# Minibinder design against a DUF3630 family protein

The target was a DUF3630 family protein from Thalassotalea euphylliae.

Target sequence: MQQLTPSSSLAISAVWQRDDHLDIRFDGEFDEEDFTPLTQRVLDRLDNARVLENIPGADRHNVRFSLQLAGQNGYFVLNFEVYSQSCWLAAESDSELLILTELHHLLSGGT

Starting binder sequence: RRLLRRMIFRFAGGAVAYVFTFKDIVVIIFRDPDGRVIRISAPDLTEEEIRAAVRRFAEKHGIELEEEEEEEEEIEEEQ

In silico complex, binder last:
């Protein structure tokens, strides 16, 4: 029977860069069961992303992660919120703001 | 804190949603009919997305919207 791993059919449909975060949109509505596969989908587009902390919840989900880009470590939080259907990737401090443009490129289809 | 806009949605049975729009974030406080409070926050919400969030709250609790109010606020003192 079983060992089908559930996955989400949702794909990233747009990513917009804001002052201190990336606003990520999917091509449909997500719910609690999508948090894990969508997290994986986002982080797979980023090189060397490593999950540091996973904060579960019924209506929201926060994943703190690090990644190394151009020899610099950056720290970020990926957030999901079900009522508003929001997903955003936030820098933890001003030093990570310099990396967000490259992350925007990677999530928008660069490789 | 710089409050830009406030909306209040009142439901049958006494539930309410308060929406506080700030420059960088929207905070929504839902109070369900049993008095439980759910606080959420998210950046970059449009008015349409805010109304959709309130509708999802209403649907999840099976309640009907009775009244809504909106005030655009002047910018408060520095934060």
């Amino acid at each position: 029977m079983q060992q089908l791993t559930p996955s989400s059919s949702l794909a990233i449909s747009a990513v917009w860069q804001r002052d201190d975060h990336l606003d990520i949109r999917f091509d449909g509505e997500f719910d609690e069961e999508d948090f894990t596969p969508l997290t994986q989908r986002v982080l797979d587009r980023l090189d060397n992303a490593r999950v540091l902390e996973n904060i579960p919840g019924a209506d929201r989900h926060n994943v703190r992660f690090s990644l190394q880009l151009a020899g610099q470590n950056g720290y970020f939080v990926l957030n999901f919120e079900v009522y508003s259907q929001s997903c955003w990737l936030a820098a933890e401090s001003d030093s990570e703001l310099l990396i967000l443009t490259e992350l925007h490129h990677l999530l928008s289809g660069g490789t | 804190r710089r409050l830009l806009r406030r909306m209040i949605f009142r439901f049958a049975g006494g539930a309410v949603a308060y929406v506080f729009t700030f420059k960088d974030i929207v905070v929504i406080i839902f109070r369900d009919p049993d008095g439980r409070v759910i606080r959420i926050s998210a950046p970059d919400l449009t008015e349409e997305e805010i109304r959709a969030a309130v509708r999802r709250f209403a649907e999840k609790h099976g309640i009907e919207l009775e009244e809504e109010e909106e005030e655009e606020e002047e910018i408060e003192e520095e934060q």

All structures and binding outcomes here were predicted by computation, and none came from an assay.

Round 1. The binder mutations were D44->Y and E49->D. Loop residue D44 had formed a salt bridge with target R18 and a hydrogen bond with target H21, while helix residue E49 paired with target R25. Together, the mutations severely impaired predicted binding. No reliable pose emerged, perhaps because tyrosine lacked the charge and aspartate the reach for those salt bridges.

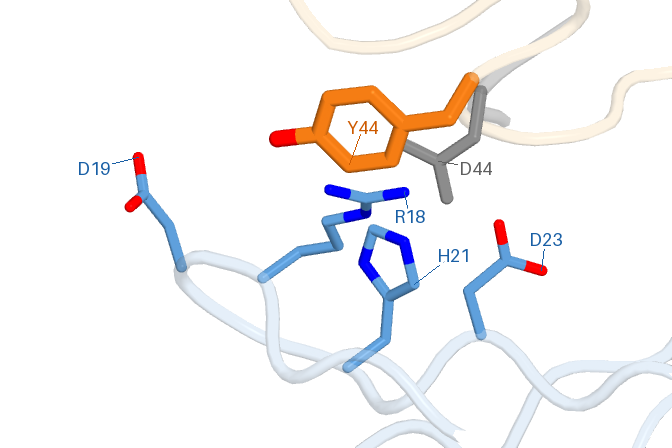
D44->Y near target R18, D19, H21 and D23, with the old side chain gray, the new one orange and target residues blue. The close-ups each come from a single predicted structure, whose polar contacts are dashed; some don't hold up in repeat predictions, and the text doesn't count them.

Round 2. E49->Q, R56->I and K60->Y replaced binder helix residues that had formed salt bridges with target R25, E29 and D59, respectively. The predicted outcome was a steep decline in binding. The variant could not be placed with confidence, plausibly because all three charge pairs were gone.

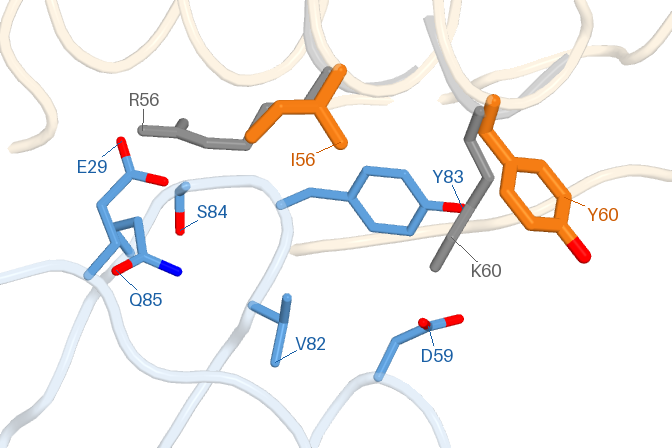
R56->I and K60->Y overlaid on the parent pose, with target E29, D59 and Y83.

Round 3. I40->R altered a strand residue lying against target E81 and Y83, and F57->L a helix residue against the same tyrosine. With both introduced, we saw much looser modelled binding. New contacts were unresolved, but adding a charge and removing a ring may have disrupted the nonpolar packing.

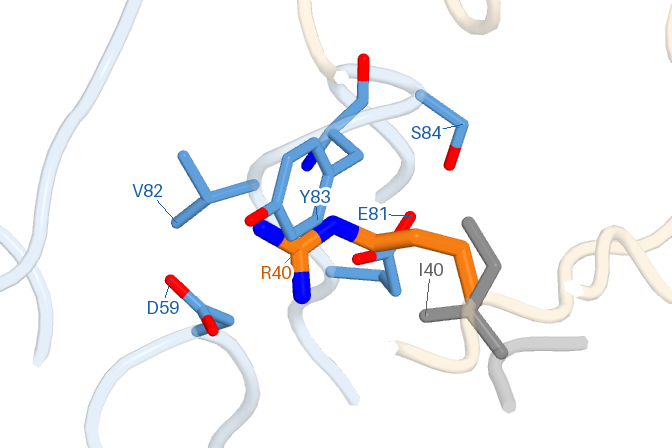
I40->R overlaid on the parent pose, with target D59, E81 and Y83.

Round 4. A42->P changed a loop residue resting on target W88, and I50->V a helix residue without persistent target contact. The pair was predicted to stabilize the complex, and this variant became the parent sequence. P42 still met W88, while binder I40 lost its contact with target Y83. Proline may have stiffened the loop, although neither mutation was tested alone.

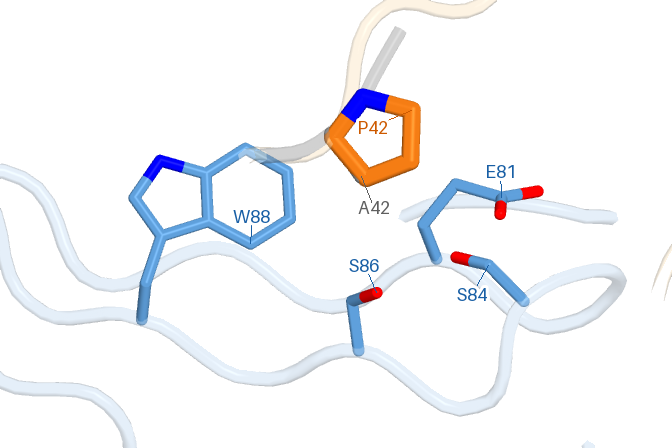
A42->P with target E81, S84, S86 and W88.

Round 5. E49->F replaced the partner of target R25, and H61->Y a helix residue that grazed target Y83. The variant was predicted to perform far worse than the parent sequence. Its placement was uncertain, and the loss of the acid facing R25 was one possible cause.

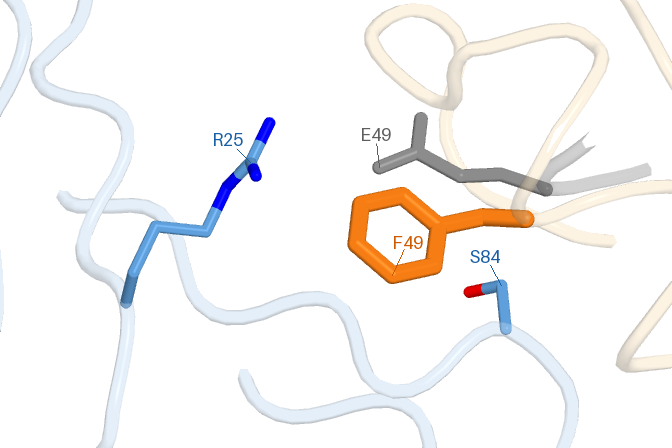
E49->F overlaid on the parent pose, with target R25 and S84.

Round 6. The mutations were P43->T, E49->Q and R56->Y. P43 had rested on target H21 and W88, and E49 had paired with target R25. R56 had bridged to target E29, lain against target Y83 and Q85, and hydrogen-bonded to the Y83 backbone. Computationally, the variant bound much less favorably than the parent sequence. No clear pose remained, possibly reflecting a looser loop and two missing charges.

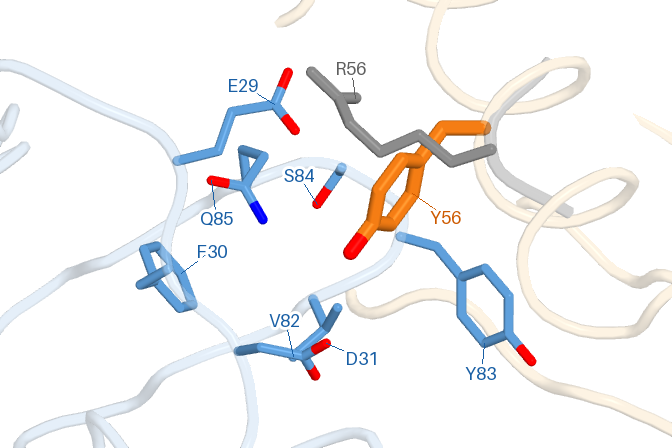
R56->Y overlaid on the parent pose, with target E29, Y83 and Q85.

Round 7. R39->I, E49->F and A53->M came together. Strand residue R39 had brushed target R60, E49 had paired with target R25, and helix residue A53 had sat against target Y83 and S84. These mutations greatly impaired predicted binding. Contacts could not be assigned, but methionine may have crowded a space suited to alanine, compounding the lost salt bridge.

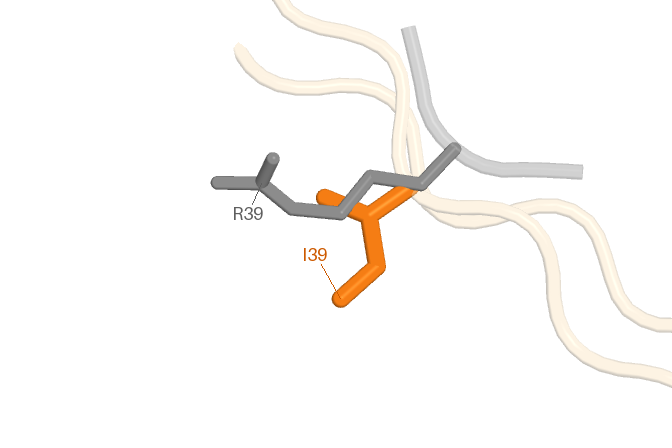
R39->I overlaid on the parent pose, with no target residue near enough to draw.

Round 8. R39->N, E49->F and R56->Q changed the residue skimming target R60 and the partners of target R25 and E29. The result was a large drop in predicted binding. No dependable pose was found. Glutamine could still donate hydrogen bonds, but presumably could not replace arginine's charge.

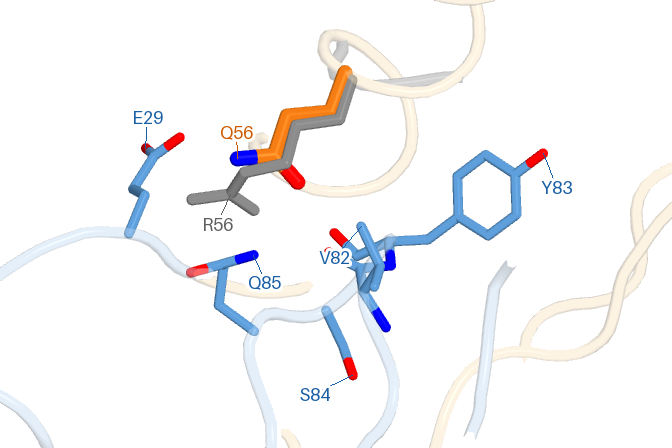
R56->Q overlaid on the parent pose, with target E29, Y83 and Q85.

Round 9. E49->A and A53->R altered helix residues facing target R25 and target Y83 and S84, respectively. On introducing them, we saw far looser computed binding. The interface was unresolved. Removing an acid and adding a bulky cation may have spoiled both charge pairing and fit.

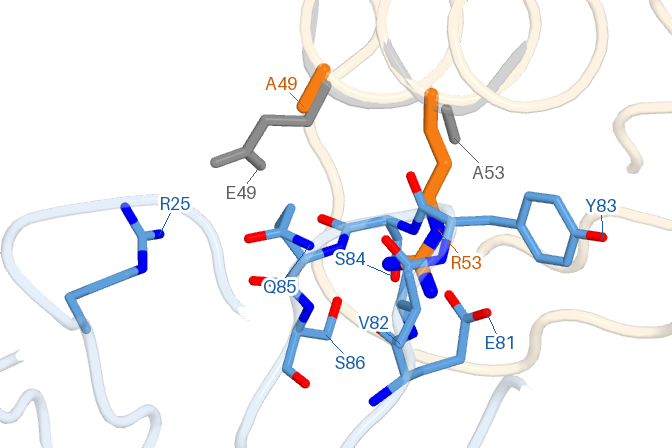
A53->R and E49->A overlaid on the parent pose, with target R25, Y83 and S84.

Round 10. I40->H and P42->T replaced residues that had leaned on target E81 and W88, respectively. The combination strongly destabilized the modelled complex. No trustworthy contacts emerged, and the more polar side chains may have packed poorly where strand met loop.

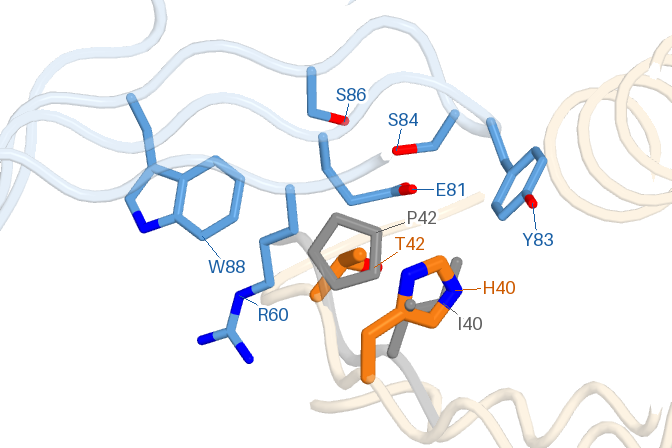
I40->H and P42->T with target R60, E81, Y83 and W88.

Round 11. The binder received P43->Y, L45->T and A53->Y. P43 had touched target H21 and W88, loop residue L45 target S84, and A53 target Y83 and S84. The variant performed far below the parent sequence in the prediction. It had no settled pose, perhaps because two large rings could not fit where compact residues had been.

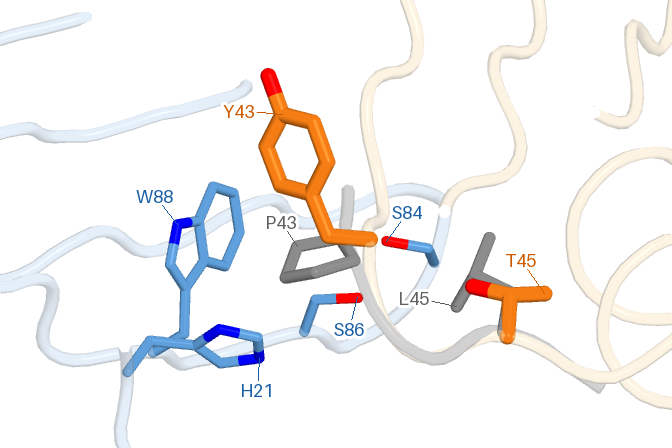
P43->Y and L45->T overlaid on the parent pose, with target H21, S84 and W88.

Round 12. L45->N, A53->H and R56->N changed residues lining target Y83, S84 and Q85, with R56 also pairing with target E29. Computationally, this binder bound very unfavorably compared with the parent sequence. Its contacts were uncertain, and poorer packing, crowding or the lost charge could each have contributed.

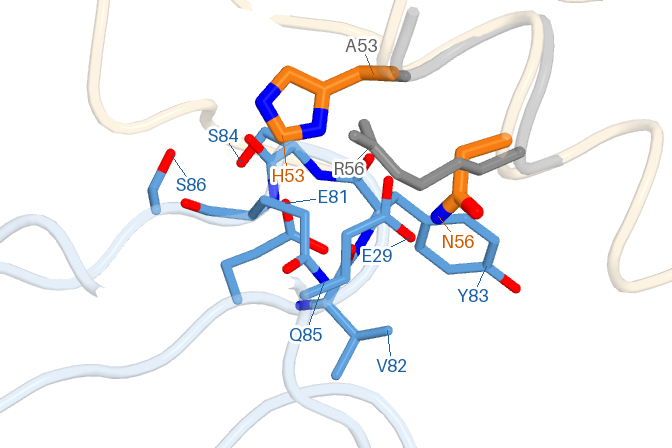
R56->N and A53->H overlaid on the parent pose, with target E29, Y83, S84 and Q85.

Round 13. The mutations were P42->Q, D44->S and A53->I. P42 had contacted target W88, D44 target R18 and H21, and A53 target Y83 and S84. In this binder they sharply impaired predicted binding, leaving no reliable pose. Serine removed a like charge near target D23, but any relief was apparently outweighed by the lost R18 salt bridge or the other mutations.

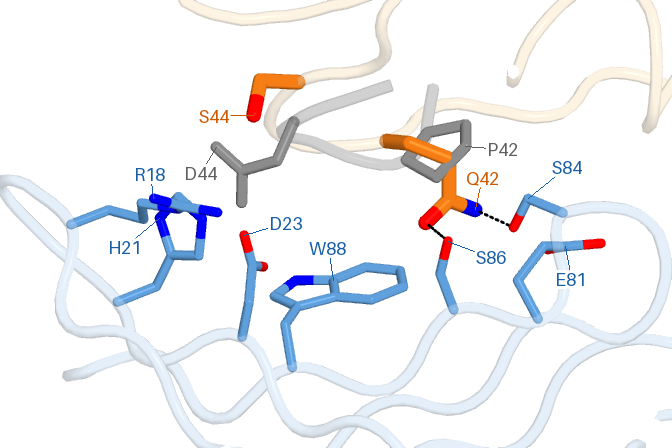
P42->Q and D44->S with target R18, H21, D23 and W88.

Round 14. R1->S at the binder's N-terminus accompanied D32->L and E70->V in its strands, all at sites without lasting target contact. The outcome for predicted binding was an improvement, and the variant became the parent sequence. The new residues made no steady target contacts either, but binder H61 gained a hydrogen bond to target Y83. The effect may have been indirect, and the contacts did not reveal which mutation mattered.

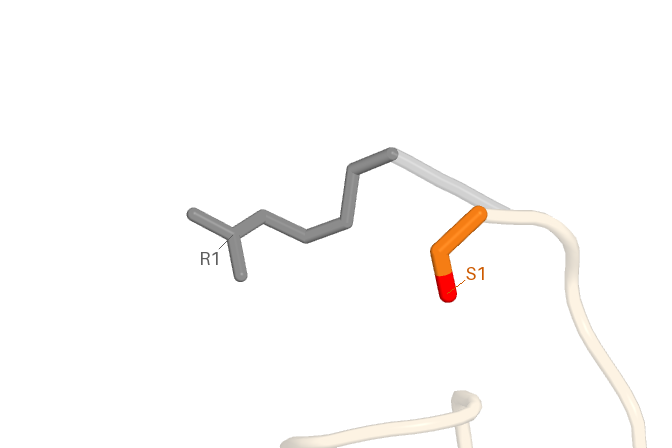
R1->S, with no target residue near enough to draw.

Round 15. R56->P and K60->L replaced two residues lying against target Y83. R56 had also paired with target E29, and K60 by now with both target D31 and D59. With these mutations, we saw much weaker modelled binding. The pose was undefined, plausibly because the acidic patch lost its partners and proline disturbed the helix.

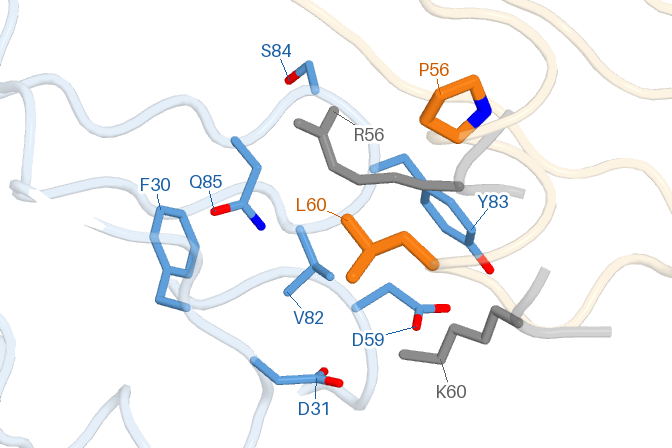
R56->P and K60->L overlaid on the parent pose, with target D31, D59 and Y83.

Round 16. R39->W changed a residue with a backbone hydrogen bond to target R60, and R56->F the contact with target E29, Y83 and Q85. The pair was predicted to destabilize the complex greatly. No convincing pose resulted. A backbone bond need not depend on the side chain, so losing R56's polar contacts seemed the likelier cause, though tryptophan's bulk could also have mattered.

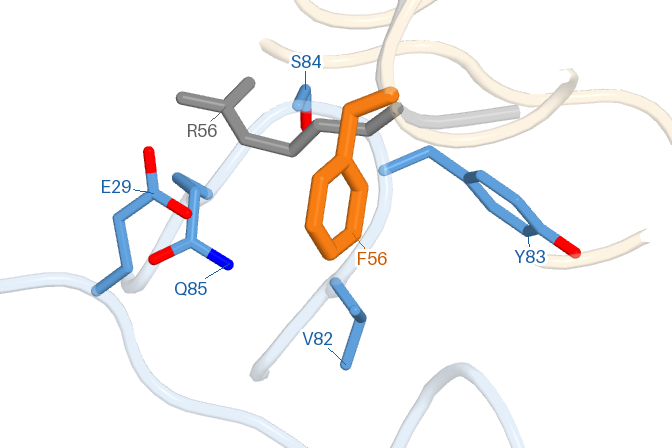
R56->F overlaid on the parent pose, with target E29, Y83 and Q85.

Round 17. I38->R, P42->I and R56->T were combined. In this parent sequence, strand residue I38 touched target Y83, P42 target S84 and W88, and R56 target E29, Y83 and Q85. The variant was predicted to fare much worse against the target. New contacts were unclear, but a charge beside Y83, a bulkier loop and a lost salt bridge were all possible costs.

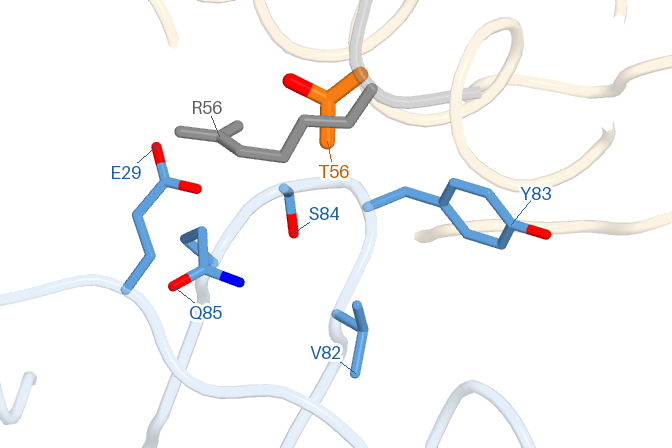
R56->T overlaid on the parent pose, with target E29, Y83 and Q85.

Round 18. The mutations were I38->T, R39->Q and K60->Q. I38 had met target Y83, R39 target R60, and K60 target D31, D59 and Y83. Computationally, the variant bound far less favorably than the parent sequence. It could not be positioned reliably, perhaps owing to thinner packing around Y83 and the loss of lysine's charge.

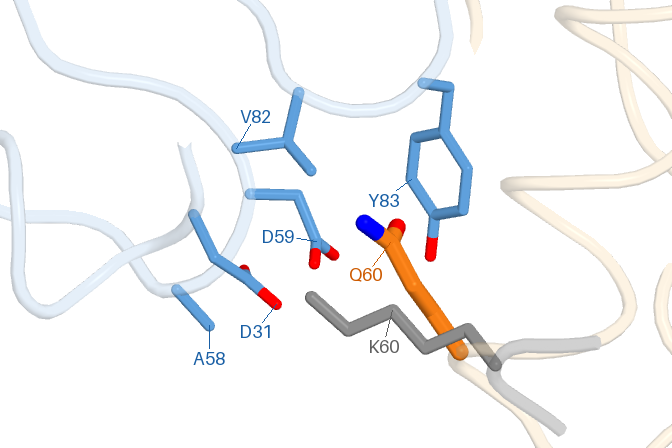
K60->Q overlaid on the parent pose, with target D31, D59 and Y83.

The best design came from round 14 and carried R1->S, D32->L, A42->P, I50->V and E70->V. It was predicted to bind far better than the starting binder, with a confidently modelled interface.

Final binder sequence: SRLLRRMIFRFAGGAVAYVFTFKDIVVIIFRLPDGRVIRISPPDLTEEEVRAAVRRFAEKHGIELEEEEVEEEEIEEEQ

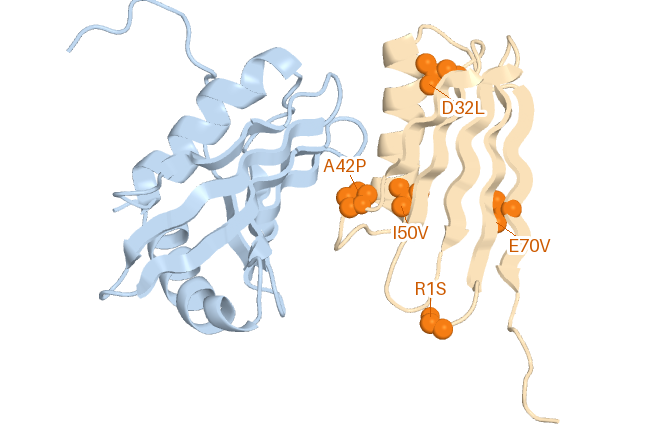
The final complex, with the target pale blue, the binder pale orange and side chains that differ from the start as orange spheres.

The predictions favored a binder that surrounded target Y83 with nonpolar F30, I38 and F57, a small A53 and a hydrogen bond from H61. They also favored complementary charges: binder D44 and E49 opposite target R18 and R25, binder R56 opposite target E29, and binder K60 opposite target D31 and D59. Compact binder prolines at 42 and 43 suited target W88, while aliphatic I40 and L45 lay against target E81 and S84, and R39 made a backbone hydrogen bond to target R60.

Because mutations always came in groups, each single-position preference remained an inference. On that basis, the predictions argued against neutralizing or shortening the binder's salt-bridging residues, enlarging A53, or placing polar side chains at 38, 40, 42, 43 or 45. They favored keeping that face intact, with proline at 42 and other changes made away from direct target contact.